Target: Abasic site processing protein, possibly a single domain of it.

Target sequence: MCFHSKQTKSAQEVENRFKAKIENASLFQLQESCNGFDFGLNPIITDDKPAVIQHFNWGLIPSWSKDEYIKKLTLNARIESVEEKPSFKSSINKRCLVIANGFYEWQWLDSKGKNKIKYEIGVGNDDLFAFAGLYSQWVNAHTGEIKNTYTIVTTQANELMTEIHNIKKRMPIILKPEDEDKWLNHNPINDFSFPYQVPLIAQKKGTHLSLF

Starting binder: VKKFSESDFKFPENFEDMADDLKFILQQFKENKIELTKDEMIRVLEFFVKQYLDPDSELFKDIMSYIKDKINKGSFTTENLADLLRELYKALQ

Co-folded model of the target and the binder:
Amino acid sequence: MCFHSKQTKSAQEVENRFKAKIENASLFQLQESCNGFDFGLNPIITDDKPAVIQHFNWGLIPSWSKDEYIKKLTLNARIESVEEKPSFKSSINKRCLVIANGFYEWQWLDSKGKNKIKYEIGVGNDDLFAFAGLYSQWVNAHTGEIKNTYTIVTTQANELMTEIHNIKKRMPIILKPEDEDKWLNHNPINDFSFPYQVPLIAQKKGTHLSLF
Amino acid sequence: VKKFSESDFKFPENFEDMADDLKFILQQFKENKIELTKDEMIRVLEFFVKQYLDPDSELFKDIMSYIKDKINKGSFTTENLADLLRELYKALQ
């Protein structure tokens, strides 16, 4: 389960890495920690606009949903079942890159999660990467408000992430740079199934007894 | 209970993983001070059941009636809501 991401690279660094332009600079902000349960706007590249960096809400709301409550349950999509799940199956060919330079996980030291070690995970050198994402546009039928929403696709944890995220043993799918266009071009979901992965680096961020 | 035993439907093995995921998500709600009403608890469980059953099926309707009854009687809270999902899993195995 991935609920906390980091994007602390400048607009220019992001645009250079992804060969894309930020559509609305007023929405771009550096976030040391983006909590998915805030359902906030984050930088996204969609399959239909690969040269544009947009901002979408975390928490995928299917277009058929009567309200946005479902977003609380759609921060992640498990790759093993994503093609069959009602929340995600209509979005299988609505592919996006979720831009980040890190994410956070907690290692539980007891069964109730009262004592935890926080880790920051990334690809090394604080470098930018993209999570594999799916998106959906939802319109509030009462207000006419349009929300562009996304989910992060997750997979079985590798050896490192099995030790770190020991309670759930999941990790987000981080795309190899050469595979970012394959994801956006709708390559089959199974091409990205475990053991698909990139090398990950983990760093302890807190060892205090009152952690979280 | 006899009502569910007449069905050929069985939840797949990964349903227990989804129940564990629900428990973990509910703990995250608590840490973020998100409270669920009884209606919201029903909608959360409906979301999970819809992953496996056609909402127009008679089995889906019977399961949702059971869920609504259990939640409205006050037998379940956010602390143990995932246990109701596990009860359904066992009843259909």

All structures and binding effects here are model predictions, and experiments might show something different.

## Step 1: D21L/R43E/F48Y/Q51M

Given D21L/R43E/F48Y/Q51M, binding is predicted to drop sharply, and the binder cannot be placed reliably. In the starting design, our first template, Asp21 on helix 1 forms salt bridges with the target's Arg78 and Lys168, while Arg43 on helix 2 pairs with the target's Asp67. Leucine removes one charge and glutamate reverses the other, a likely cause, though the accompanying swaps may contribute.

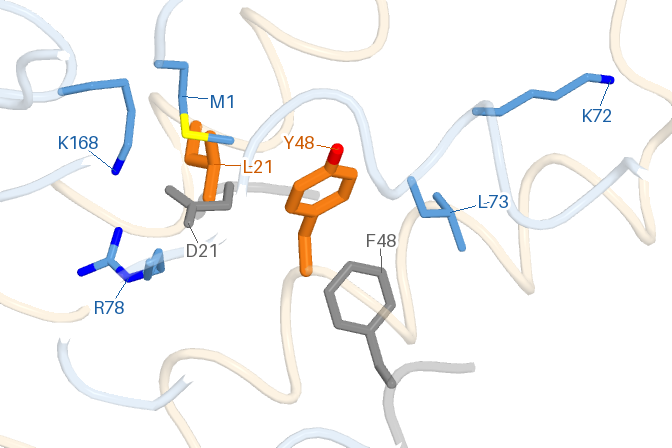
D21L and F48Y near the target's Leu73, Arg78 and Lys168, with old side chains gray, new ones orange and target residues blue. In every panel, a dashed line is a polar contact in that particular model; the discussion ignores those that don't recur across predictions.

## Step 2: D20E/D21N/F29Y/E31M

The model says D20E/D21N/F29Y/E31M greatly weakens the interface, leaving no trustworthy arrangement. Asparagine keeps the size of binder Asp21 but lacks its charge, and methionine cannot replace Glu31's salt bridge to the target's Lys116. F29Y adds a hydroxyl to a ring lying against the target's Phe37 and Lys72. Any of these could be costly.

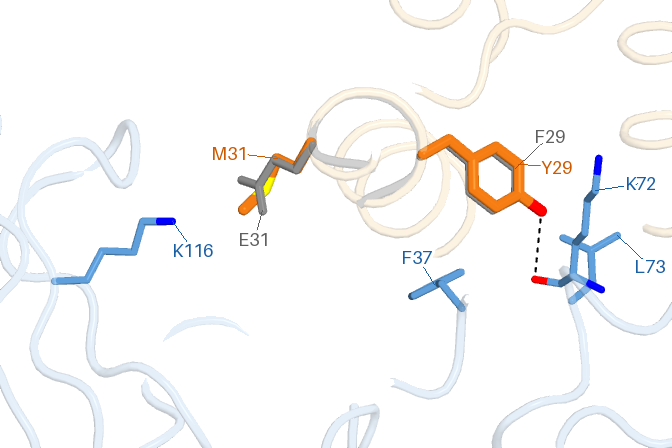
F29Y and E31M with the target's Phe37, Lys72, Leu73 and Lys116.

## Step 3: I25A/E31L/E40F/F48L

Here is the call for I25A/E31L/E40F/F48L: predicted binding is far down, with the binder's position uncertain. Glu31 again gives up its charge, alanine shortens a side chain that reached the target's Met1, and a bulky ring replaces Glu40 beside the target's Tyr69. Their effects cannot be separated.

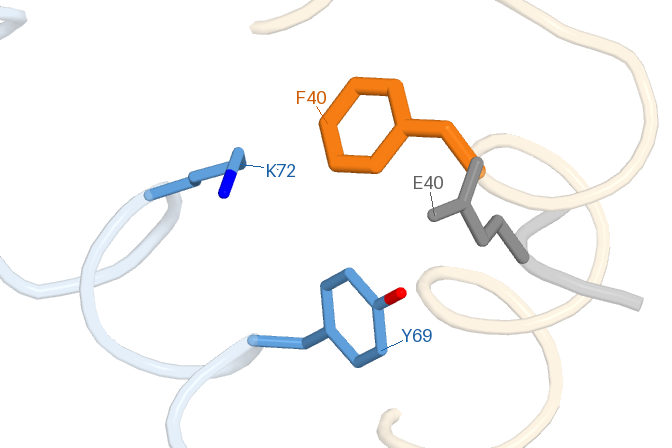
E40F beside the target's Tyr69 and Lys72.

## Step 4: D17Q/F24M/F29E/F47W

For D17Q/F24M/F29E/F47W, the computed effect is strongly unfavorable for binding, and no dependable complex emerges. In the template, Phe24 nestles among the target's Met1, Phe3, Trp108, Ile167 and Lys168, and Phe47 rests against its Ile70, Leu73 and Ser87. Reshaping both while putting a charge at binder position 29 probably disrupts the hydrophobic fit.

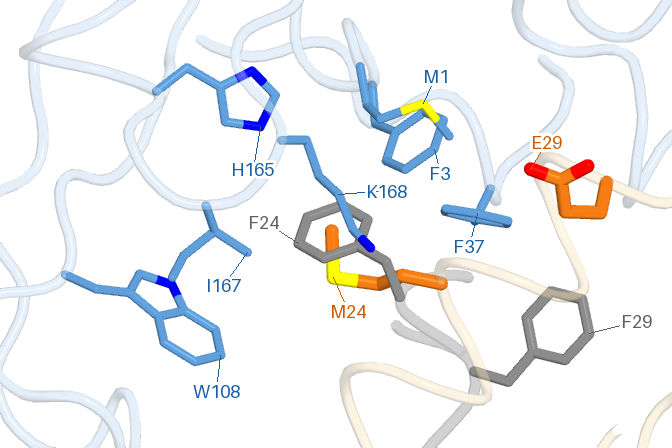
F24M and F29E among the target's Met1, Phe3, Phe37, Trp108 and Ile167.

## Step 5: D17G/L36F

With D17G/L36F, predicted binding goes down. Binder loop residue 36 trades contact with the target's Tyr69 for Lys72, and position 17 loses a faint contact with the target's Lys168. Glycine also tends to destabilize helices, which may matter in helix 1. The starting design remains the template.

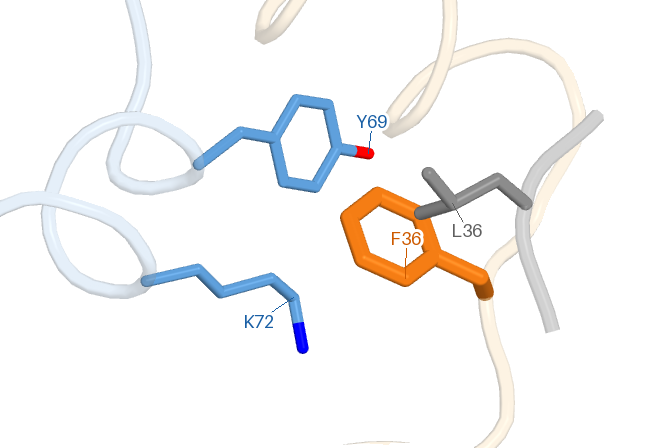
L36F with the target's Tyr69 and Lys72.

## Step 6: P12I/M18I

Given P12I/M18I, binding is predicted to rise. Neither new isoleucine in helix 1 holds a lasting contact with the target, although Met18 used to graze its Lys85. Elsewhere, the backbone of binder Gln51 gains a hydrogen bond to Lys85, and Ile25 leaves the target's Met1. The benefit may be indirect, through how the helix sits. Both swaps enter the template.

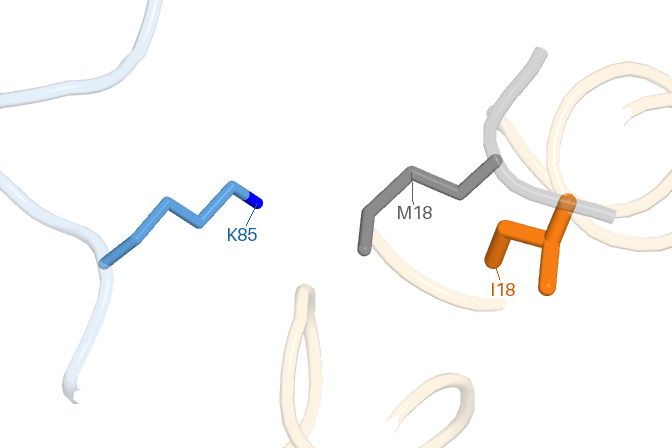
M18I near the target's Lys85.

## Step 7: D20R/F24V/I34L/K50R

The model says D20R/F24V/I34L/K50R weakens the interface. Binder Arg20 brings a positive charge close to the target's Lys168, and the smaller Val24 no longer reaches the target's Ile167. Leu34 only brushes the target's Phe37, whereas isoleucine lay against both Phe37 and Lys72. Repulsion and looser packing are both plausible causes, and the template stands.

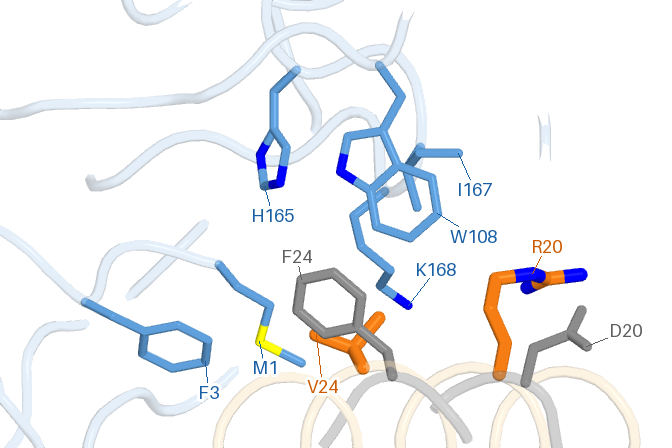
F24V and D20R with the target's Met1, Phe3, Ile167 and Lys168.

## Step 8: K30E/L36P/D39E/R43K

Here is the call for K30E/L36P/D39E/R43K: predicted binding is about flat. Binder Lys43 does what arginine did, pairing with the target's Asp67 and leaning on Tyr69, so either positive side chain seems to serve. Binder positions 30 and 39 stay off the target, and Pro36 sheds only a marginal contact. Gains and losses elsewhere may cancel. The template is unchanged.

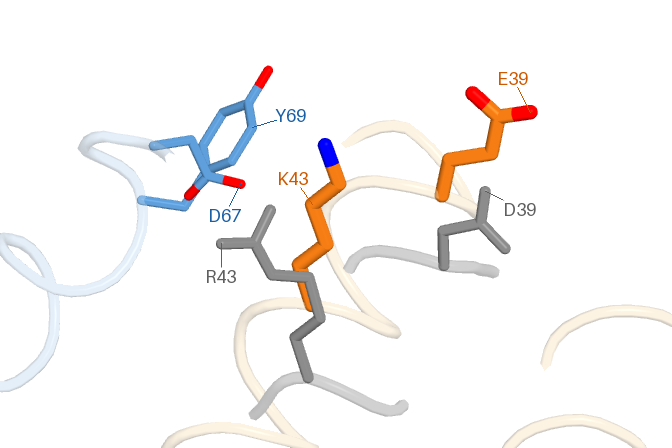
R43K and D39E with the target's Asp67 and Tyr69.

## Step 9: D20F/Q27D/N32H/R43K

For D20F/Q27D/N32H/R43K, the computed effect is strongly unfavorable. Binder Phe20 reaches the target's Ile167 and Lys168, but Phe24 loses Ile167, perhaps displaced by the new ring. Asp27 lacks glutamine's contact with the target's Trp108, and Glu31's salt bridge to Lys116 disappears. His32 preserves the hydrogen bond to the target's Asn35. A new hydrophobic contact may count for little when established ones are lost.

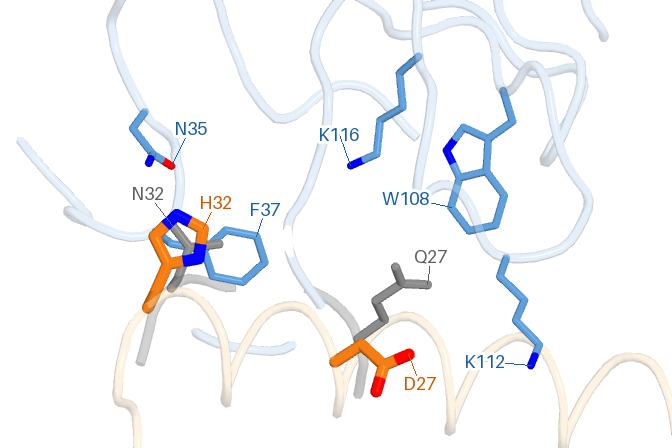
N32H and Q27D with the target's Asn35, Phe37, Trp108 and Lys116.

## Step 10: F24Y/R43K

With F24Y/R43K, predicted binding stays roughly put. Binder Tyr24 keeps the ring's contacts with the target's Met1, Ile167 and Lys168, and Lys43 keeps the bridge to Asp67. The site around position 24 appears to accept an added hydroxyl without rewarding it. Neither swap is adopted here.

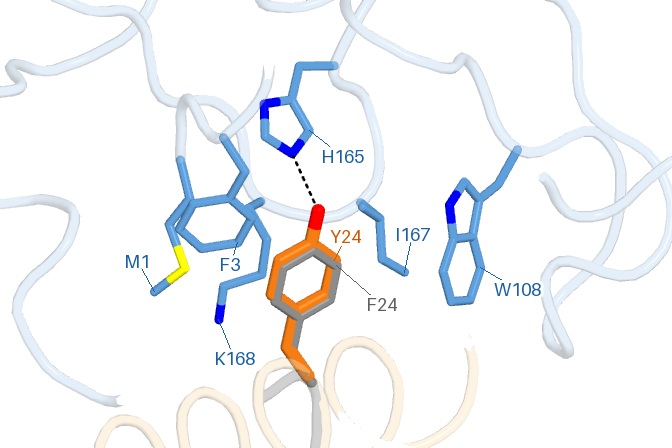
F24Y among the target's Met1, Phe3, Trp108, Ile167 and Lys168.

## Step 11: I25L/E40D

Given I25L/E40D, binding is predicted to stay about level. Binder Leu25 holds the target's Phe37 but lets go of Phe3, Asp40 still meets the target's Tyr69, and Val44 picks up its Leu73. Both swaps conserve side-chain character, which probably explains the tolerance. The template stays as it is.

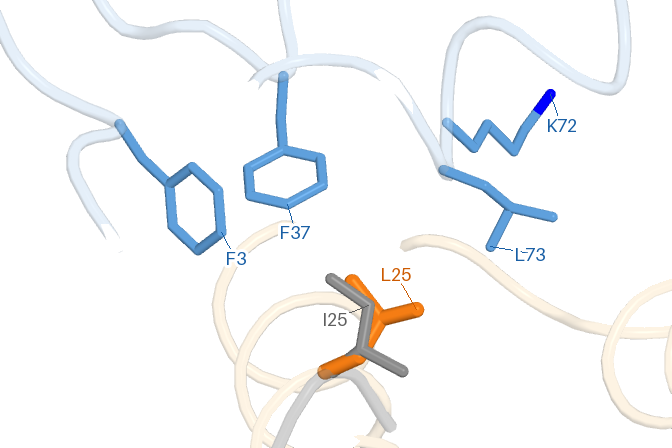
I25L with the target's Phe3, Phe37, Lys72 and Leu73.

## Step 12: I25V/E40R/F47M/K50T

The model says I25V/E40R/F47M/K50T weakens the interface. The shorter binder Val25 loses the target's Phe3 and Phe37, and Met47 keeps its Ile70 but not Leu73. Arg40 hydrogen-bonds to the target's Tyr69, yet Arg43 and Val44 come off that ring. Other binder residues move onto Leu73, apparently without making up the loss. These swaps are dropped.

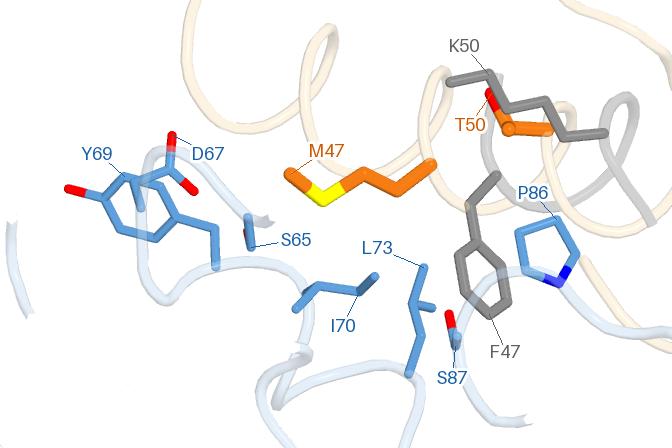
F47M and K50T with the target's Ile70, Leu73, Pro86 and Ser87.

## Step 13: D17E/D20S/R43K/F60Y

Here is the call for D17E/D20S/R43K/F60Y: predicted binding is up. Binder Glu17, one carbon longer than aspartate, reaches the target's Arg78 for a new salt bridge. Ser20 hydrogen-bonds to the target's Lys168, which aspartate only skimmed, and Phe24 regains Trp108. Since Lys43 repeats arginine's contacts and Tyr60 lies off the interface, the helix 1 swaps are the likeliest contributors, though neither is tested alone. All four join the template.

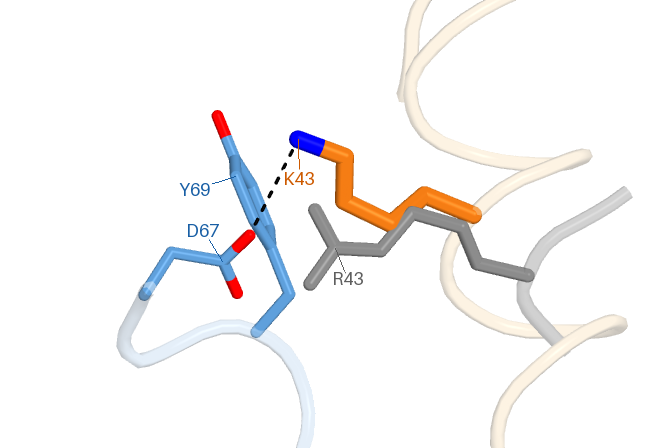
R43K with the target's Asp67 and Tyr69.

## Step 14: F24S/E40S/K43W/Y52K

For F24S/E40S/K43W/Y52K, the computed effect is strongly unfavorable. Binder Ser24 retains none of the ring's contacts, and Ser40 drops a hydrogen bond to the target's Tyr69. Trp43 spreads over the target's Tyr69, Ile70 and Leu73 but forfeits the Asp67 salt bridge, while Lys52 faces a like charge in the target's Lys85. Each is a plausible liability, and none is kept.

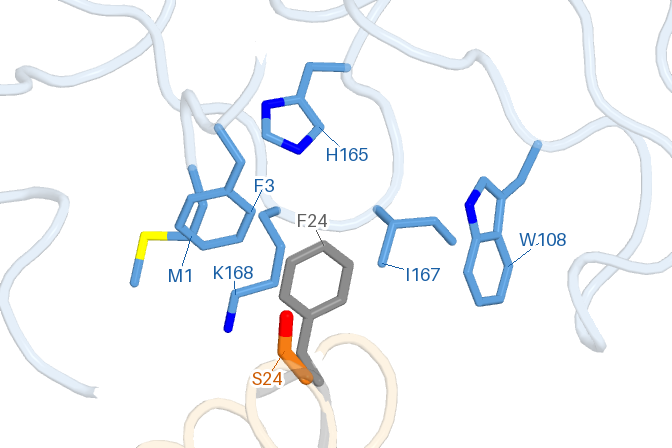
F24S with the target's Met1, Phe3, Trp108, Ile167 and Lys168.

## Step 15: F29Q/Y52H

With F29Q/Y52H, predicted binding goes far down. Binder Gln29 still touches the target's Phe37 and hydrogen-bonds to the backbone of Lys72, and His52 bonds to the target's Lys85. However, the aromatic ring at 29 is gone, as is Lys43's bridge to Asp67. Polar groups pay to shed water, so new hydrogen bonds may not repay lost hydrophobic burial. The template holds.

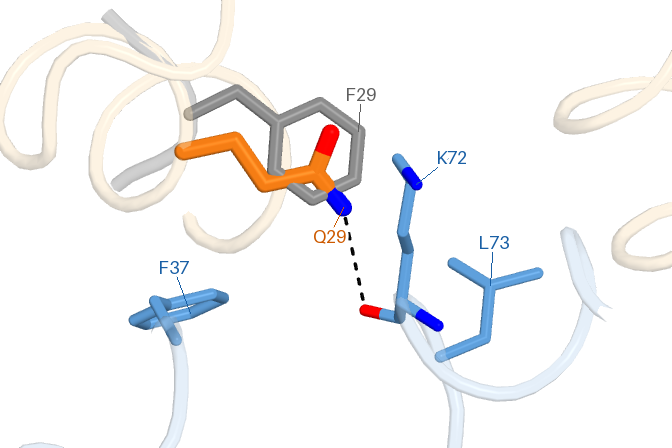
F29Q with the target's Phe37, Lys72 and Leu73.

## Step 16: Q27I/L36P/S75N/F76Y

Given Q27I/L36P/S75N/F76Y, binding is predicted to rise. Binder Ile27 has less contact with the target's Trp108 than glutamine had, Pro36 leaves the target's Lys72, and loop positions 75 and 76 remain off the interface. Elsewhere, binder Ile25, Val44 and Phe47 gain the target's Phe37, Tyr69 and Thr74 respectively, while other contacts lapse. The contacts give no clear explanation, though proline may stiffen the loop between helices 1 and 2. These swaps are carried forward.

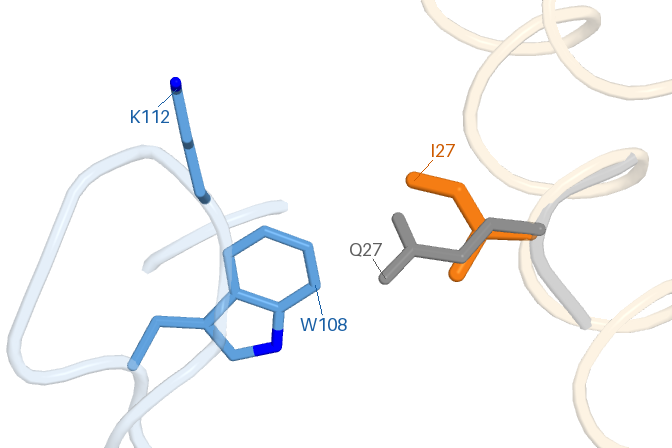
Q27I with the target's Trp108 and Lys112.

## What the predictions favor

The best design combines steps 6, 13 and 16, has a confidently modelled interface, and is predicted to bind far better than the start.

Final binder: VKKFSESDFKFIENFEEIASDLKFILIQFKENKIEPTKDEMIKVLEFFVKQYLDPDSELYKDIMSYIKDKINKGNYTTENLADLLRELYKALQ

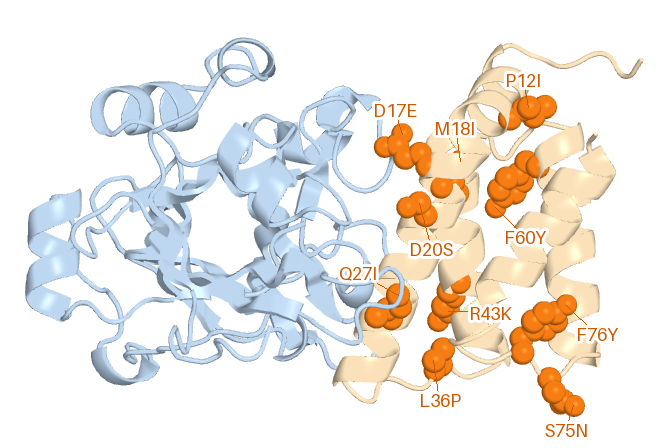
The whole final complex, with the target pale blue, the binder pale orange and side chains that differ from the start as orange spheres.

The predictions favor a hydrophobic center. Binder position 24 suits phenylalanine or tyrosine, against the target's Met1, Ile167 and Lys168. Isoleucine or leucine at 25, with Phe29 and Ile34, covers the target's Phe37 and the stretch at Lys72 and Leu73. On helix 2, Val44 and Phe47 meet the target's Tyr69, Ile70 and Leu73.

Around this center, the favored designs match the target's charges. Binder Glu17 and Asp21 face Arg78, Asp21 and the small polar Ser20 engage Lys168, Glu31 pairs with Lys116, and lysine or arginine at 43 answers Asp67. Binder Asn32 and the backbone of Gln51 add hydrogen bonds to the target's Asn35 and Lys85.

The predictions disfavor replacing the central rings with smaller or polar side chains, removing the charges at binder positions 21, 31 and 43, and placing positive residues near the target's Lys168 or Lys85. Because every step combines swaps, these preferences are inferences from patterns, not isolated effects.